The starting design is a helical minibinder of 83 residues, aimed at a CdiI immunity protein domain-containing protein from Streptomyces.

Target: MAENVQADPRFRNFFRAYLDLERGYENTGHLRRTLWSFRESYVALIRSGFEQIMSDGDFGIAEYERLTDIEFPDRETLHAYLRDMYDYLFGDAPEQPMPPG

Starting binder: DYRFAMRQHLRILQRRARLLRTGRIPERLRRHWRRRRARRGSDTPAGAIRDELRELLADPEQYRRFLEYLAEEGRSVADLLAV

A model of the two together, with the target as the first chain:
Amino acid sequence: MAENVQADPRFRNFFRAYLDLERGYENTGHLRRTLWSFRESYVALIRSGFEQIMSDGDFGIAEYERLTDIEFPDRETLHAYLRDMYDYLFGDAPEQPMPPG
Amino acid sequence: DYRFAMRQHLRILQRRARLLRTGRIPERLRRHWRRRRARRGSDTPAGAIRDELRELLADPEQYRRFLEYLAEEGRSVADLLAV
């Protein structure tokens, strides 16, 4: 079975480094390009982590707040944001989504 | 191309250093940094920069490439920590 990517320190640090309170609201539009500038194995790790969260992960608002210090009102809102982020980072969405507030 | 990502890391650290130097930190951001430092135990501006480096560069390959990038720019980790 797939590894538990949600627990991988590199995946968790992606949120701490780029999506936290300091950076997530500051959004400069460079995150997709920044991510794809890394080695393919890192990009694949981040992609796999997002896919794991979106399919059957236990990733909730409390854990997200621990990583980013951003409060989401409920799990549905958080996962809609994560889906939008996935579409931006790995799909065709043109703009980086913003967290609530 | 690692250089783009490394430049973004550097921009983040330089912005952090400028805010700490000037003291003009929005209150929401100040509280955020305090909470992060309390969880990690760091209370100083130099410690905050060190903690930021650790978060951004937890992947050993990314850390190595960042050091190479700094050297190409004529900088060192010590230069960043001198803020």

The binder's first helix lies along target Phe38, His30 and Tyr18. Its second meets the acidic loops around target Asp20 and Asp69, and the later helices reach target Asn13, Arg16 and Arg39. Every structure here, and every verdict on binding, is computed rather than measured.

## Y2R

Binder Tyr2 rests against target Phe38. What does Y2R do to the interaction? It is predicted to loosen it, and the variant cannot be placed reliably. A charged side chain probably suits this greasy patch less than an aromatic ring.

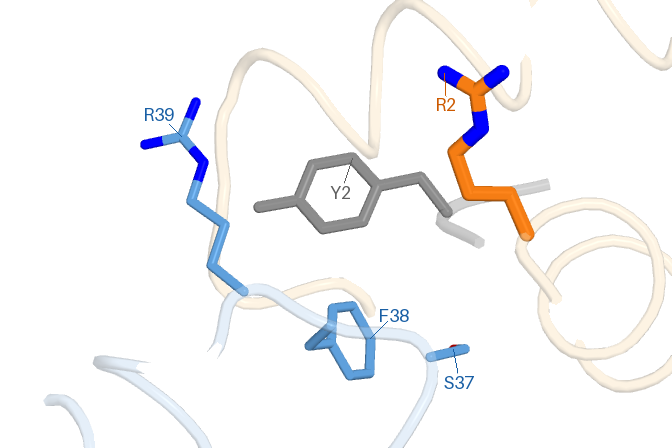
Y2R near target Ser37, Phe38 and Arg39, with the old side chain gray, the new orange and target residues blue. Dashes in these pictures mark polar contacts in a single prediction; the text follows the consensus of the predictions, so the two can differ.

## F4I+E61L

Binder Phe4 nestles among target His30, Arg33 and Thr34, while Glu61 touches target Arg39. Is F4I+E61L an improvement? No, it is a predicted step backward, with no dependable binding mode. Losing either the ring or the acid could be responsible.

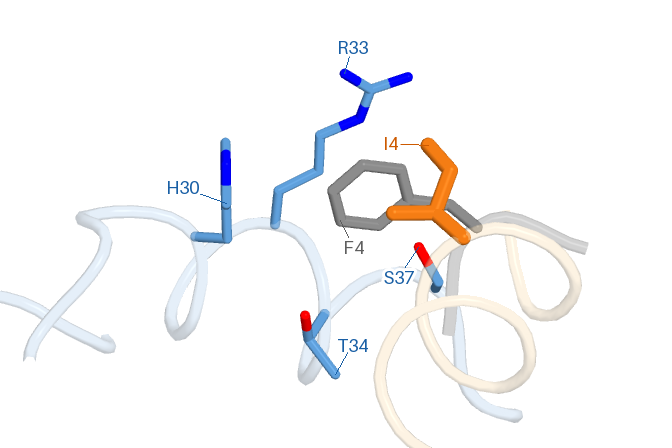
F4I by target His30, Arg33, Thr34 and Ser37, with the variant laid onto the earlier pose.

## F4W+W33K

How would F4W+W33K change engagement, given that Phe4 fills that site and binder Trp33 hydrogen-bonds to target Glu22? Modelled engagement weakens, and the placement becomes uncertain. Tryptophan may be too bulky at position 4, but the lysine could also be at fault.

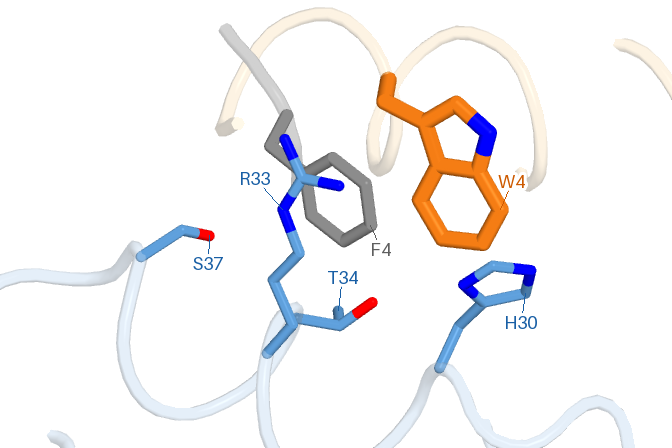
F4W near target His30, Arg33, Thr34 and Ser37.

## A5F

Binder Ala5 sits against target Phe38. Should A5F keep, gain or lose binding? We expect a loss. No convincing pose emerges, perhaps because a ring cannot fit where a methyl group does.

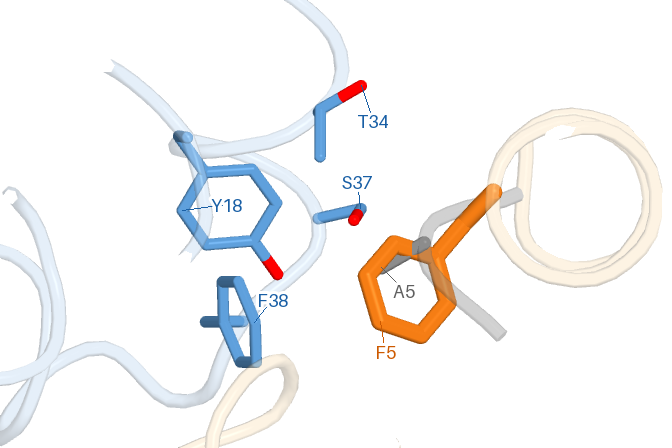
A5F near target Tyr18, Thr34, Ser37 and Phe38.

## R15A+A58D

Binder Arg15 forms a salt bridge with target Glu26, and Ala58 touches target Asn13. Would R15A+A58D make a poorer binder? Yes, by prediction, and its position on the target is unresolved. Removing the bridge and adding an acid are both plausible costs.

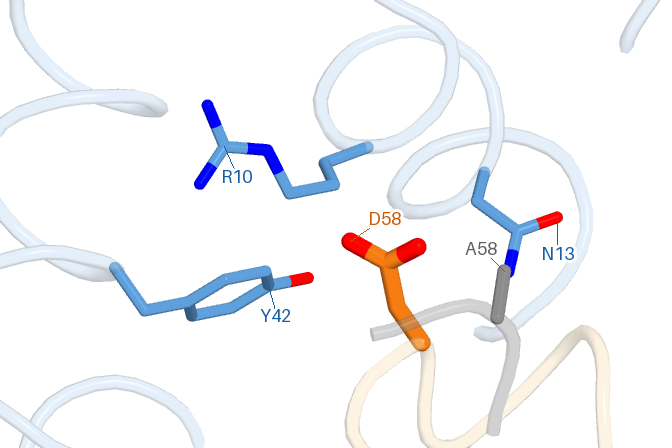
A58D near target Arg10, Asn13 and Tyr42.

## L29M

Binder Leu29 leans on target Glu22. What does L29M do to affinity? Predicted affinity falls. Without a trustworthy pose, we can only guess that branched leucine fits better than flexible methionine.

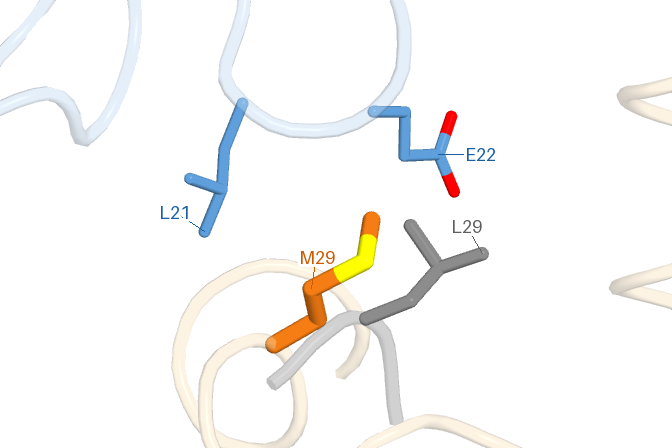
L29M near target Leu21 and Glu22.

## H9N+L57F

Binder His9 contacts and hydrogen-bonds to target Tyr18, while Leu57 has no lasting target contact. What does H9N+L57F do to the interaction? It tightens it greatly in the prediction, and both mutations are carried forward.

Asn9 keeps the hydrogen bond, binder Ile12 now reaches Tyr18, and Phe57 makes no stable target contact. Binder Arg16 and Arg36 no longer crowd target Arg23, though Arg15 approaches it. The smaller asparagine may let the helix settle, but we cannot divide the credit.

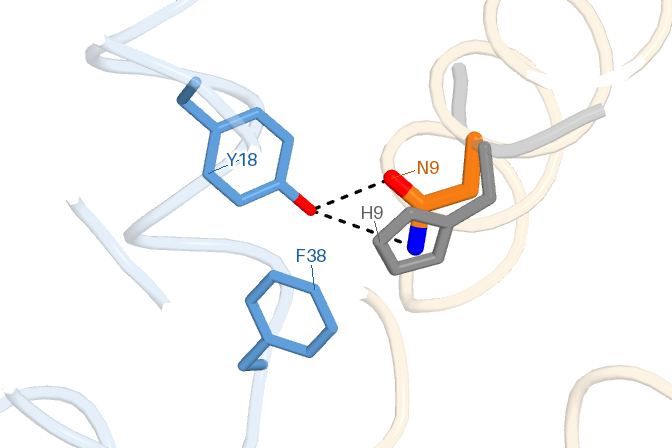
H9N near target Tyr18 and Phe38.

## H32Y

Binder His32 touches target Leu21 and hydrogen-bonds to target Asp20 and Asp69. Does H32Y improve on the best design so far? No, computed binding declines. Tyrosine adds contact with target Glu22 but loses the hydrogen bond to Asp69. Histidine's two ring nitrogens probably bridge the acids better than one hydroxyl.

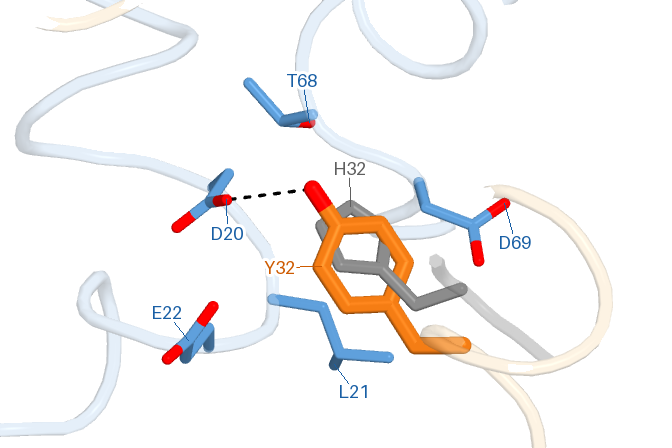
H32Y among target Asp20, Leu21, Glu22, Thr68 and Asp69.

## I12M+L29K

Binder Ile12 lies against target Tyr18 and Arg23, and Leu29 against target Glu22. How would I12M+L29K alter engagement? Predicted engagement weakens sharply, leaving no credible pose. Both branched hydrophobic side chains become flexible ones, so either might matter.

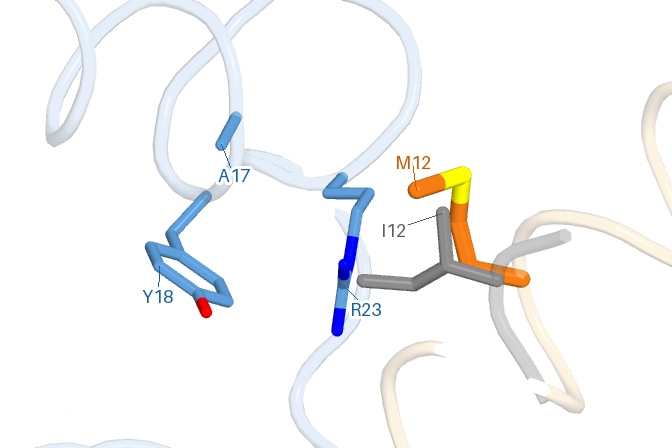
I12M near target Ala17, Tyr18 and Arg23.

## F4Q+I12L

Does F4Q+I12L keep, gain or lose binding when it replaces Phe4, beside target His30, and Ile12, beside target Tyr18? A large loss is expected, and the docking is unclear. The missing ring is a reasonable suspect, though leucine's different shape may contribute.

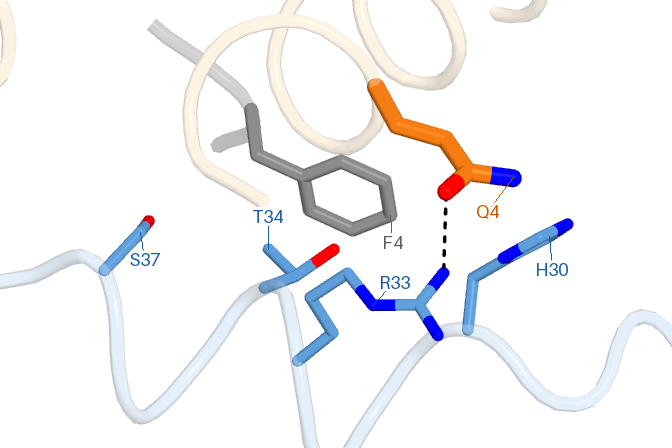
F4Q near target His30, Arg33, Thr34 and Ser37.

## R28Y+W33R

Binder Arg28 touches target Leu21, and Trp33 hydrogen-bonds to target Glu22. With R28Y+W33R, is the binder poorer? Yes, the model says so. Tyr28 reaches target Tyr25 and the Glu22 backbone, but binder Arg33 finds no consistent partner. His32 also loses its hydrogen bonds to both target aspartates, which may outweigh the gains.

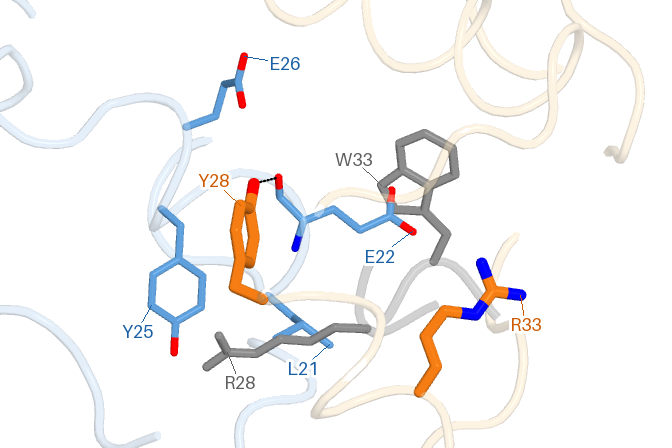
R28Y+W33R by target Leu21, Glu22, Tyr25 and Glu26, with the old binder laid onto the new pose.

## A5L+E61Q

Ala5 meets target Phe38, and Glu61 meets target Arg39. What happens to affinity with A5L+E61Q? It is predicted to drop. Leu5 adds contact with target Ser37 and Gln61 hydrogen-bonds to Arg39, but binder Met6 leaves Phe38. Crowding by leucine or the lost charge could explain the decline.

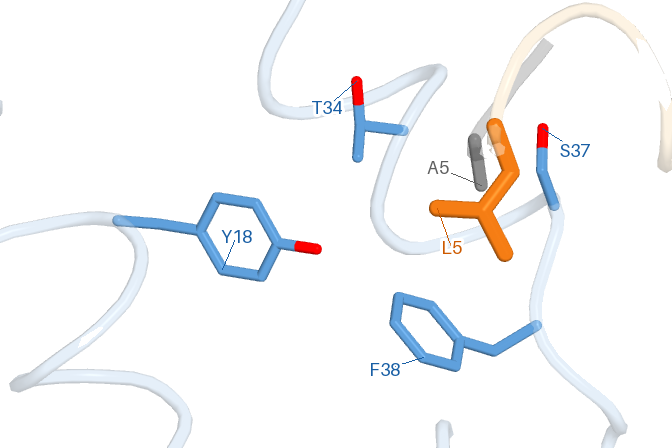
A5L near target Tyr18, Thr34, Ser37 and Phe38.

## F4G

F4G alone strips away the ring held by target His30, Arg33 and Thr34. What becomes of the interaction? It loosens greatly in the model. Glycine only grazes His30 and the binder shifts, pulling Ala5 and Met6 off target Phe38 and breaking Asn9's bond to target Tyr18. Phe4 apparently anchors the helix, which glycine may also destabilize.

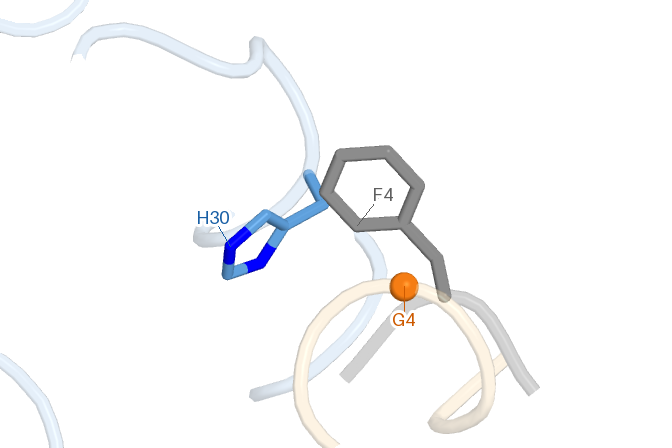
F4G by target His30, with the old binder laid onto the new pose.

## R16M

Binder Arg16 forms a salt bridge with target Glu22. Is R16M an improvement? No, it is a computed setback. Methionine hardly reaches Glu22 and has no charge to offer, suggesting that this position needs a cation.

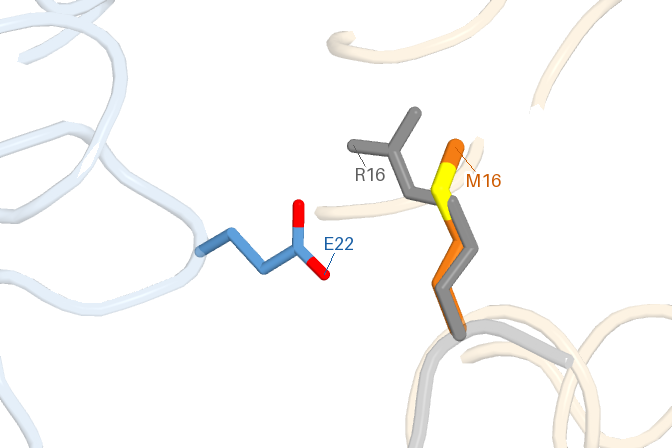
R16M near target Glu22.

## Q14E

Binder Gln14 makes no persistent target contact. How would Q14E affect engagement? Predicted engagement strengthens greatly, and this variant becomes the best design so far.

Glu14 has no regular target partner either. However, binder Arg15 gains a salt bridge with target Glu22, and binder Arg16 hydrogen-bonds to the backbone of target Arg16 and Ala17, while binder Trp33 lets go of Glu22. The effect seems indirect, and the contacts do not reveal how it arises.

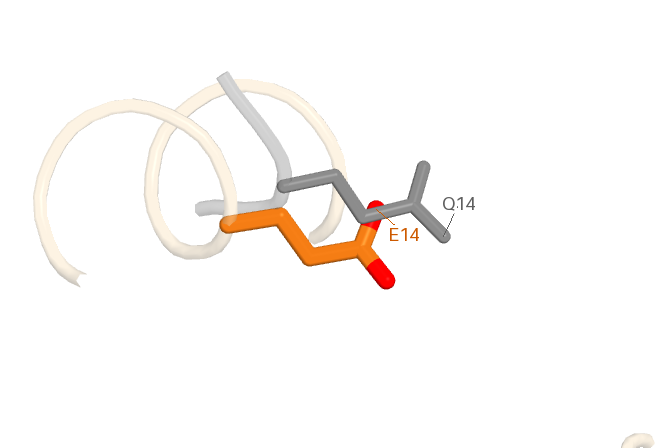
Q14E, with no target residue close enough to draw.

## R64E

Binder Arg64 has no sustained contact with the target. Will R64E keep, gain or lose binding? We expect it to keep about the same, so the mutation is not retained. Glu64 also stays off the interface, which probably explains why reversing the charge matters little.

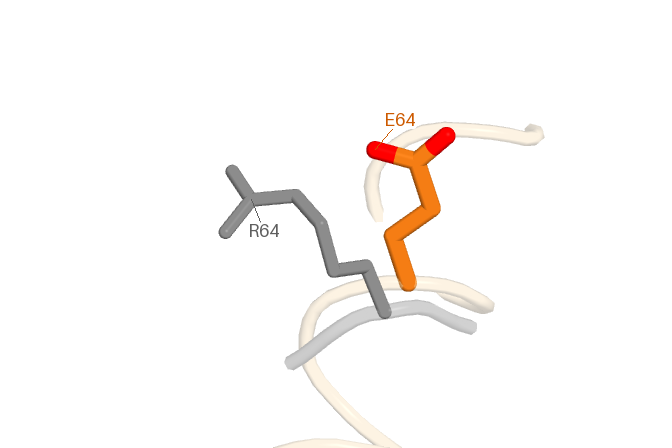
R64E, with no target residue near enough to show.

## R11E+G47A

Neither binder Arg11 nor Gly47 holds on to the target. Would R11E+G47A give a poorer binder? No, it is predicted to be about as good, and the best design so far stands. Neither new residue engages the target. Binder Trp33 regains target Glu22 while Glu61 loses its salt bridge to target Arg39, changes that may offset each other.

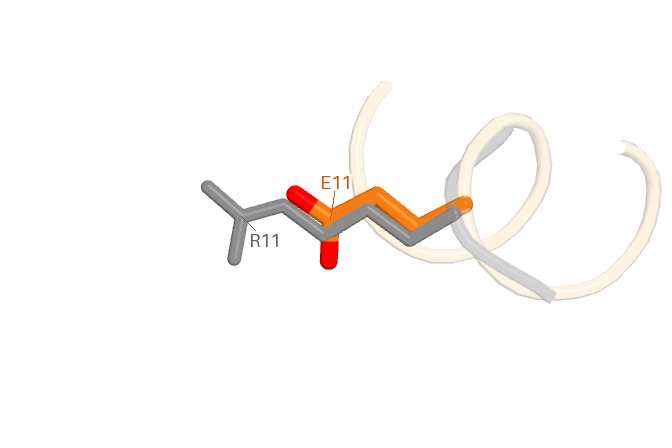
R11E, with no target residue within drawing range.

## A5L

Ala5 still sits against target Phe38. What does A5L alone do to affinity? It reduces predicted affinity sharply. Leucine touches target Ser37 and Phe38, but binder Tyr2 and Met6 both lose Phe38. As with phenylalanine here, the extra bulk probably wedges the helix away.

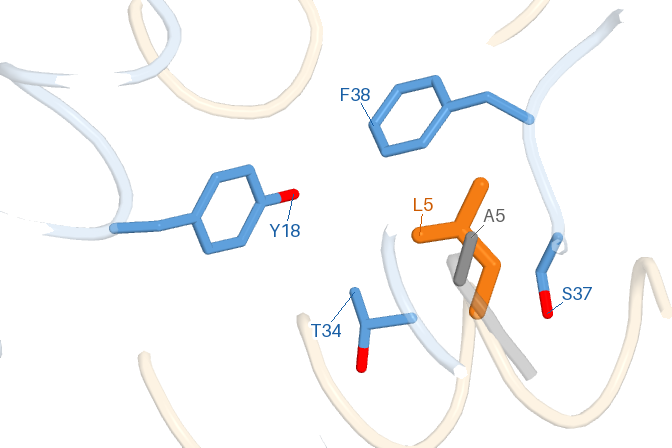
A5L beside target Tyr18, Thr34, Ser37 and Phe38.

## What this target wants

The best design overall carries H9N+Q14E+L57F. It is predicted to bind far better than the start, with a confidently modelled interface.

Its sequence: DYRFAMRQNLRILERRARLLRTGRIPERLRRHWRRRRARRGSDTPAGAIRDELRELFADPEQYRRFLEYLAEEGRSVADLLAV

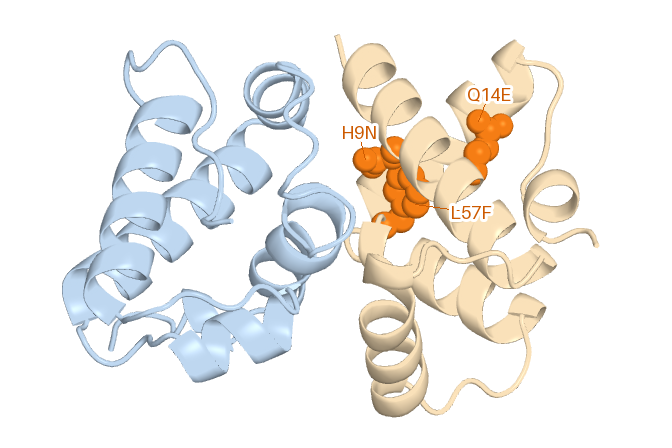
The whole final complex, with the target pale blue, the binder pale orange and side chains changed from the start as orange spheres.

On the binder's first helix, the predictions favor an aromatic Tyr2, a small Ala5 and hydrophobic Met6 around target Phe38, with Phe4's ring against target His30, Arg33 and Thr34. Asn9 supplies a hydrogen bond to target Tyr18, with branched Ile12 alongside.

Facing the target's acidic loops, they favor positive charge: binder Arg15 and Arg16 near Glu22, Arg36 at Asp20, and Arg35 and Arg39 at Asp69. Of these, only Arg16 was tested alone. Binder His32 bridges Asp20 and Asp69, and Leu29 covers target Leu21 and Glu22. Glu14 appears to help indirectly, while the separate contributions of Asn9 and Phe57 remain unknown.

The predictions argue against enlarging Ala5, removing the rings at positions 2 and 4, neutralizing binder Arg16, or trading Leu29 for methionine or His32 for tyrosine. An added contact seems to be worth little when it displaces the ones around it.